The target is a TIGR02449 family protein from Strongyloides papillosus.

Target sequence: MENNQSINSGKIEKLASYLLKFQEADRKIISAFEFLEVKLRQETKAVRKARTEAIDVNYEKKRVGTIKSRVERIVDHLNSIEFD

Starting minibinder sequence: NFDVEEVVEAAVEIAEESKGMSEEETAKAYIKANLRKQKKKLEKFAESDDPEERKEIMEDARIVYRILKTALIIAVLSN

Computed backbone of the complex, before any changes:
Amino acid sequence: MENNQSINSGKIEKLASYLLKFQEADRKIISAFEFLEVKLRQETKAVRKARTEAIDVNYEKKRVGTIKSRVERIVDHLNSIEFD
Amino acid sequence: NFDVEEVVEAAVEIAEESKGMSEEETAKAYIKANLRKQKKKLEKFAESDDPEERKEIMEDARIVYRILKTALIIAVLSN
């Protein structure tokens, strides 16, 4: 009973540690989705304004490229997370 | 909508693939698998011009996370 109880308690503590690391990594992914949605809505508004005012579309392409670069940086950072 | 039973069924299949791995190896593998899948979804999300498509991509990303989280729980607890 105690050995079985002790094993289960230790396993649950390890599982909690693994889940915290999993959740921390996913929280950053959720933040990336939220950031992208805000910026993509801003881009759509800016593109509509540019078409109405004949503004240079290349400016908006740079903004999309910056968003993609930030996604790659977030993923690279998450991939560097180490287990103790 | 992916219901709880569908999440559990997918998670059981994934957990069976990690049979014989240590708990730490399994956790690392599932975190890496989630990152790979989420990276592809983030890229598709960033390229989408349709807000409804973006909403679906995010919903699918939440399902992937839930499946892999559940698979980790099953794999660790099932010995």

All structures here, and the effects of every edit, are inferred by computation rather than measured.

## Step 1: F45S

Variant F45S is predicted to be strongly affinity-lowering compared with the parent, the best design so far. Binder F45, in the second helix, lies across target F33, L36, E37 and L40. With serine, the complex cannot be modelled reliably. A small polar side chain probably leaves this largely hydrophobic patch uncovered.

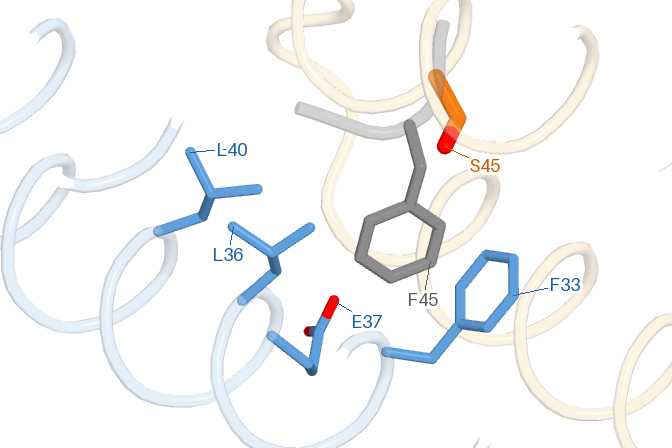
F45S overlaid on the parent's pose, with the old side chain in gray, the new one in orange, and target F33, L36, E37 and L40 in blue. In every panel, a dashed line is a polar contact in that particular model; the text goes by what most predictions agree on, which may be fewer bonds.

## Step 2: F45I

With F45I, predicted binding weakens. Isoleucine keeps contact with target F33 and L36 but no longer reaches E37 or L40. Elsewhere, binder K39 gains a hydrogen bond to target N79 and binder K41 meets target F33, while binder E47 loses its salt bridge to target K68 and binder V76 leaves target K11. Isoleucine does less harm than serine, suggesting that hydrophobicity helps but the ring's reach matters too.

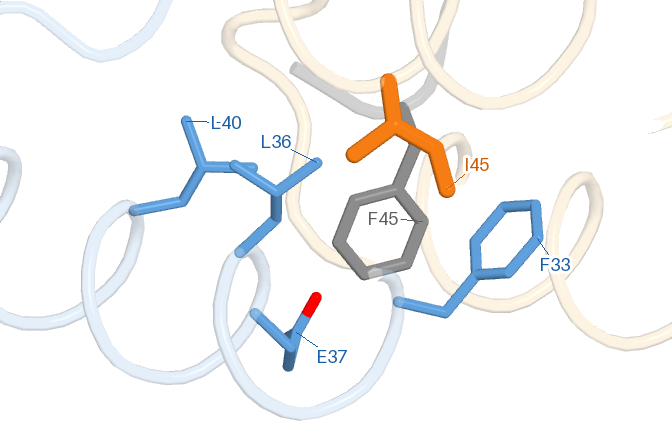
F45I beside target F33, L36, E37 and L40.

## Step 3: L35R

Modelling suggests that, upon L35R, the binder loses much of its affinity for the target. Binder L35, in the second helix, rests against target L78 and N79. The arginine variant has no dependable placement, perhaps because a long, charged side chain fits poorly where two leucines meet.

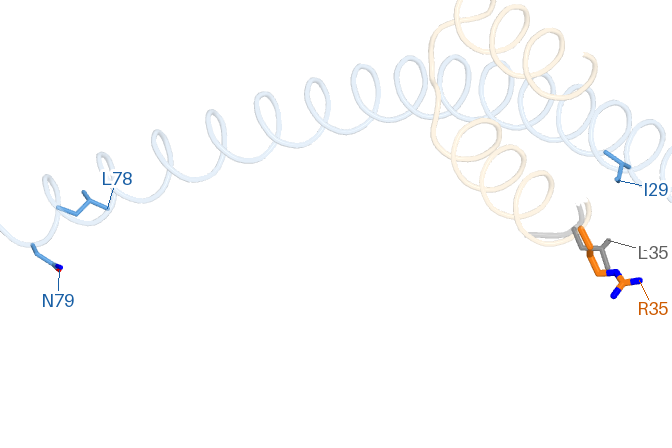
L35R with target I29, L78 and N79.

## Step 4: Y30N

Relative to the parent, Y30N greatly weakens the predicted association. Binder Y30, in the second helix, only grazes target F22, so its contacts do not explain why the docking becomes uncertain. The tyrosine may support the binder's own fold, and asparagine is also a poor helix former.

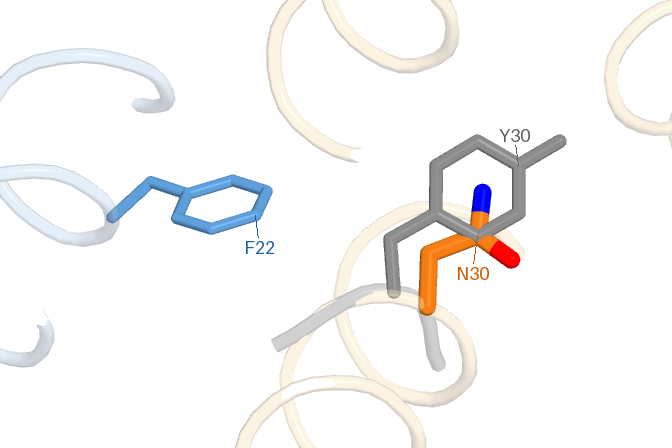
Y30N superimposed on the parent's pose near target F22.

## Step 5: R54F

Variant R54F is computed to be sharply affinity-lowering. Binder R54, in the third helix, forms a salt bridge with target E37 and leans on L40, although it also sits near the like-charged R41. Phenylalanine removes that possible repulsion along with the salt bridge, and no trustworthy complex emerges. The charge pair may be worth more than the repulsion costs.

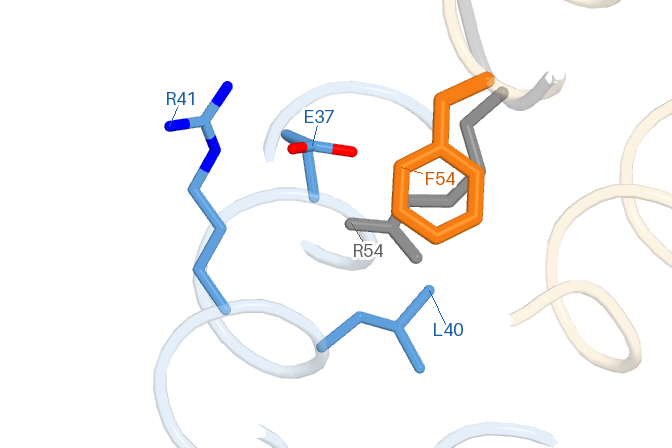
R54F laid onto the parent's pose, with target E37, L40 and R41.

## Step 6: L42G

With L42G, modelled binding weakens severely. Binder L42, in the second helix, nestles against target A32, F33 and V71. The glycine variant cannot be placed with confidence. Removing the side chain probably leaves a cavity among these nonpolar residues, and glycine's flexibility may loosen the helix.

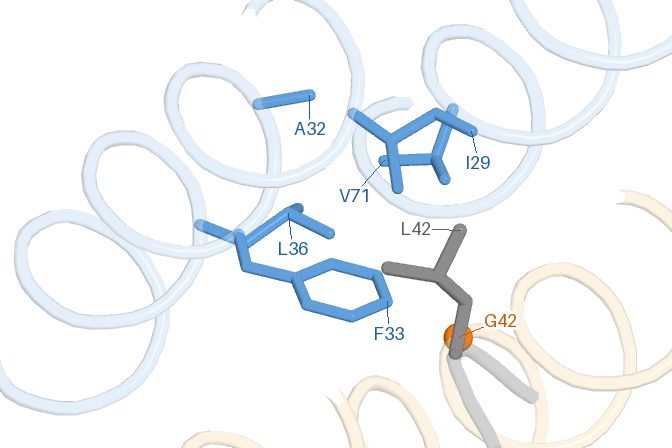
L42G among target I29, A32, F33, L36 and V71.

## Step 7: I57L

Upon I57L, the binder is expected to lose a great deal of affinity. Binder I57, in the third helix, makes only marginal contact with target F33, yet leucine leaves the binding mode unresolved. The contacts do not account for this. The two residues differ only in branching, so packing within the binder may be sensitive to shape.

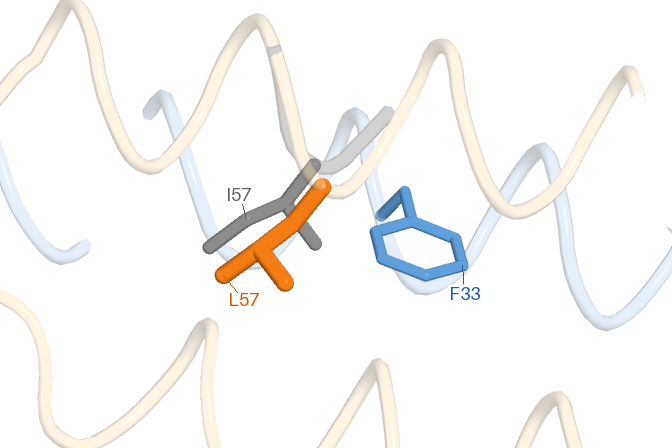
I57L near target F33.

## Step 8: K28L

Relative to the parent, K28L weakens the computed association. Binder K28, in the second helix, lies against F83 in the target's terminal loop. Leucine might seem a natural partner for that ring, but it gives no reliable arrangement. Lysine may suit the site because its carbon chain can touch the ring while its charged tip stays in water.

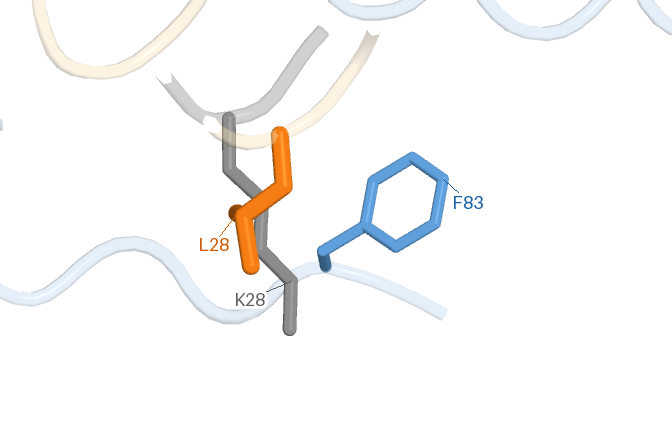
K28L beside target F83.

## Step 9: L68F

Variant L68F is predicted to be affinity-enhancing. Binder position 68, in the third helix, contacts target F22 both before and after the edit. The larger, aromatic side chain plausibly covers that ring more fully. The gain comes even though the salt bridge between binder E47 and target K68 disappears, so that pair seems dispensable. L68F is carried forward in the new parent.

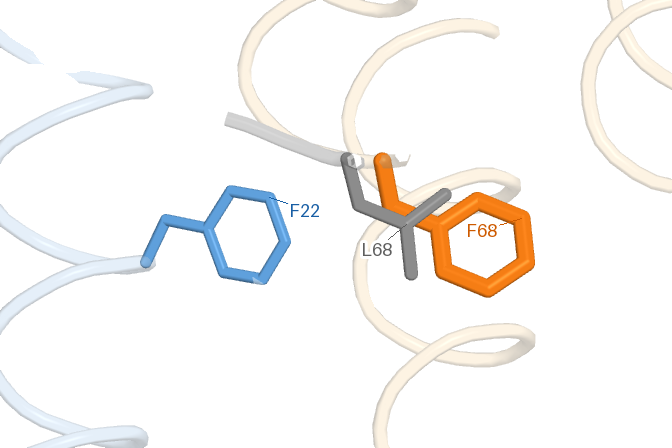
L68F beside target F22.

## Step 10: K69L

With K69L, predicted binding holds roughly steady. In the current parent, third-helix K69 touches target L19 and F22, and leucine keeps both contacts. This suggests that lysine contributes through its carbon chain and that its charge matters little here. With no clear gain, the parent keeps K69.

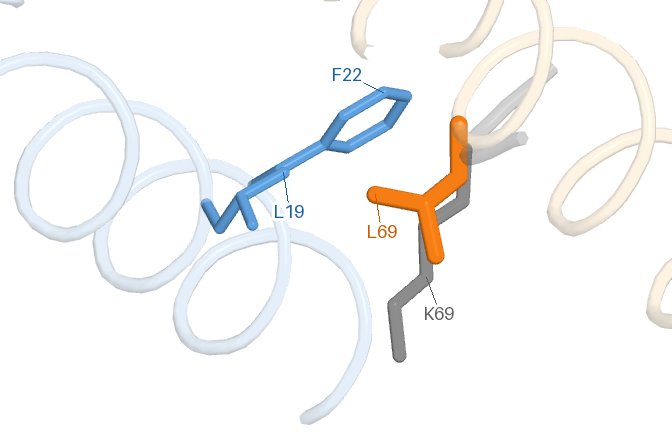
K69L with target L19 and F22.

## Step 11: L42Q

Modelling suggests that, upon L42Q, the binder suffers a large loss of affinity. Binder L42 now sits against target A32 and F33, and glutamine, like glycine, yields no convincing complex. Glutamine is close to leucine in size and is comfortable in helices, so the likely problem is its polar amide on a nonpolar surface. Together, the two variants point to a need for hydrophobic bulk.

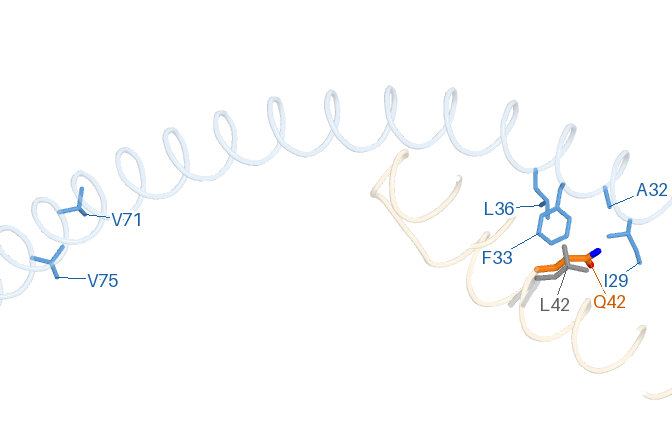
L42Q among target I29, A32, F33, L36, V71 and V75.

## Step 12: M58F

Relative to the parent, M58F strengthens the predicted association. Binder M58, in the third helix, contacts target F33, and phenylalanine keeps that partner. A rigid ring may fit against F33 better than flexible methionine does. Farther along the helix, binder V76 also gains contact with target Y18, which may contribute. The new parent carries both L68F and M58F.

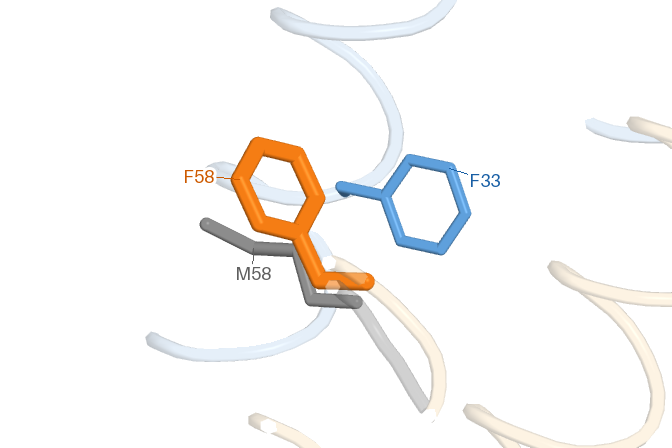
M58F beside target F33.

## Step 13: F45S

Variant F45S, made in this updated parent, is again predicted to be strongly affinity-lowering. Binder F45 still spans target F33, L36, E37 and L40, and serine again leaves the docking uncertain. The two added phenylalanines apparently cannot compensate, even though binder F58 also touches target F33.

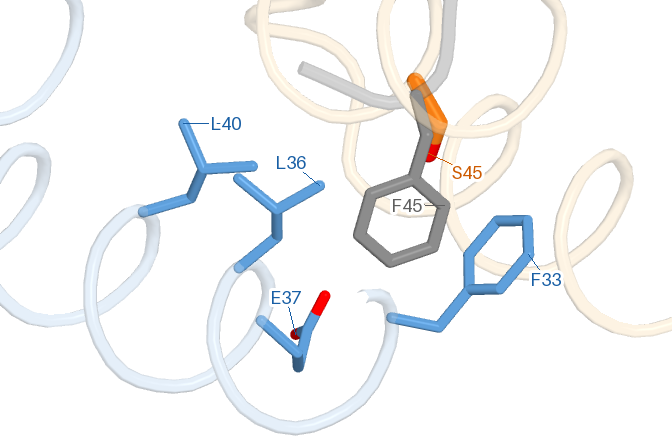
F45S overlaid on the parent's pose, with target F33, L36, E37 and L40.

## Step 14: R54M

With R54M, computed binding weakens dramatically. Methionine is long and flexible and could in principle touch target L40 as arginine does, but it cannot form the salt bridge to target E37. No dependable pose results. Since two differently shaped hydrophobic replacements both do badly, the missing positive charge is the simplest explanation.

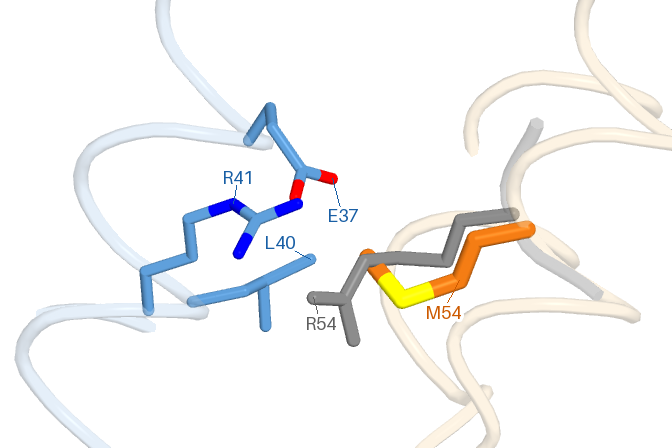
R54M superimposed on the parent's pose, with target E37, L40 and R41.

## Step 15: F58V

Upon F58V, the binder is predicted to lose much of its affinity. The parent's F58 lies against target F33, whereas the valine variant cannot be positioned reliably. Valine is hydrophobic too, but it is short and its branching is less favorable in a helix. Methionine and phenylalanine both reach F33, so length probably matters here.

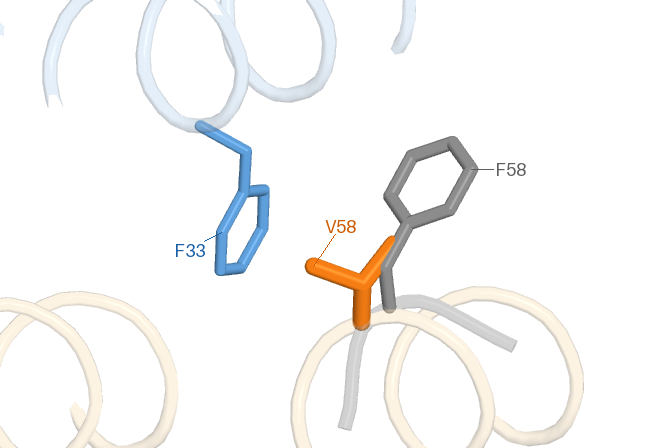
F58V near target F33.

## Step 16: L72E

Relative to the parent, L72E greatly weakens the modelled association. Binder L72, in the third helix, joins F68 and K69 around target F22. With glutamate, no credible complex is found. Burying a negative charge in this cluster would mean stripping away its water, a likely cause of the loss.

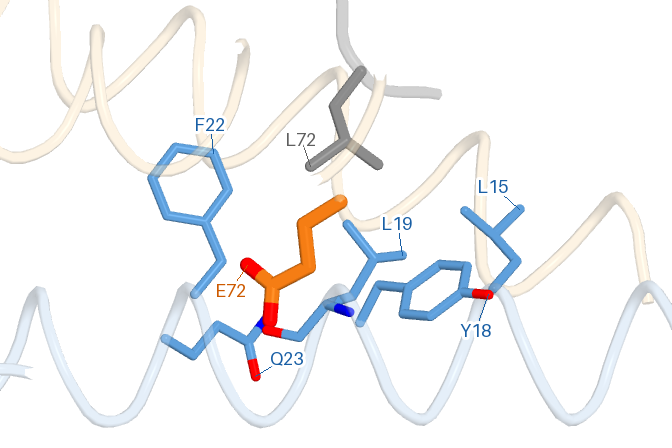
L72E laid onto the parent's pose, with target L15, Y18, L19, F22 and Q23.

## Step 17: A61F

Variant A61F is expected to be heavily affinity-lowering. Binder A61, in the third helix, already touches target F33 with just a methyl group, and phenylalanine leaves the pose in doubt. There is probably no room for a ring. The side chain that helps one turn away, at position 58, seems to crowd this spot.

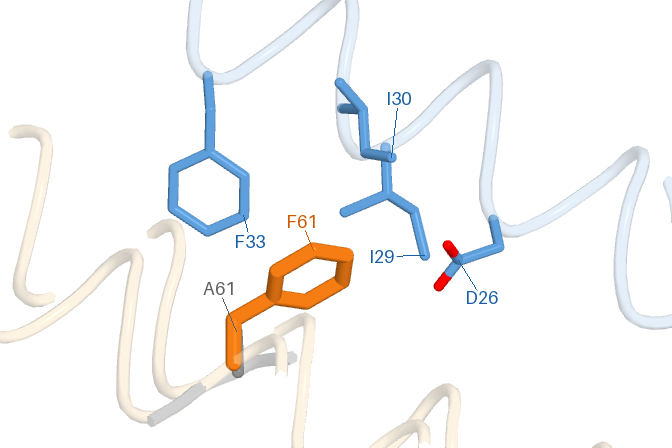
A61F with target D26, I29, I30 and F33.

## What the target wants

The best design overall carries L68F and M58F. Its interface is modelled with confidence, and it is predicted to bind far better than the starting design.

Final sequence: NFDVEEVVEAAVEIAEESKGMSEEETAKAYIKANLRKQKKKLEKFAESDDPEERKEIFEDARIVYRIFKTALIIAVLSN

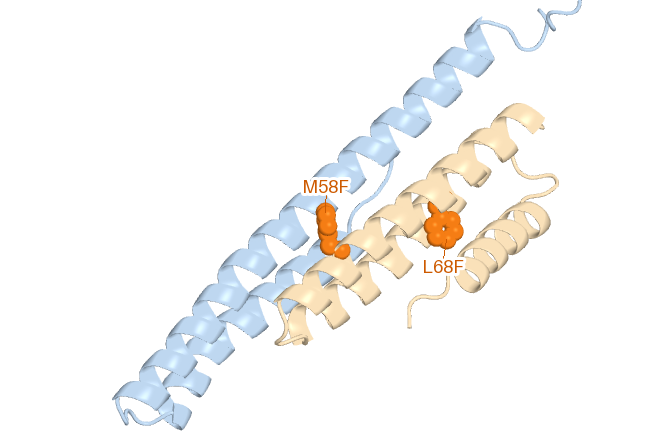
The whole final complex, with the target in pale blue, the binder in pale orange, and the side chains changed from the start as orange spheres.

The predictions favor a binder whose second and third helices cover the hydrophobic surface around target F22 and F33. Around F22, they favor phenylalanine at binder position 68 and leucine at 72, while 69 accepts either lysine or leucine. Around F33 and its neighbors, they favor phenylalanine at 45 and 58, leucine at 42 and a small alanine at 61. Binder R54 is best kept for its salt bridge to target E37, as are L35 and K28 for their contacts with target I29 and F83, respectively, in the final model.

The predictions disfavor polar or charged replacements at 35, 42, 45 and 72, short side chains at 42, 45 and 58, a bulky ring at 61, and hydrophobic replacements at 28 and 54. They also favor leaving binder Y30 and I57 alone, since a residue that hardly meets the target can still matter greatly.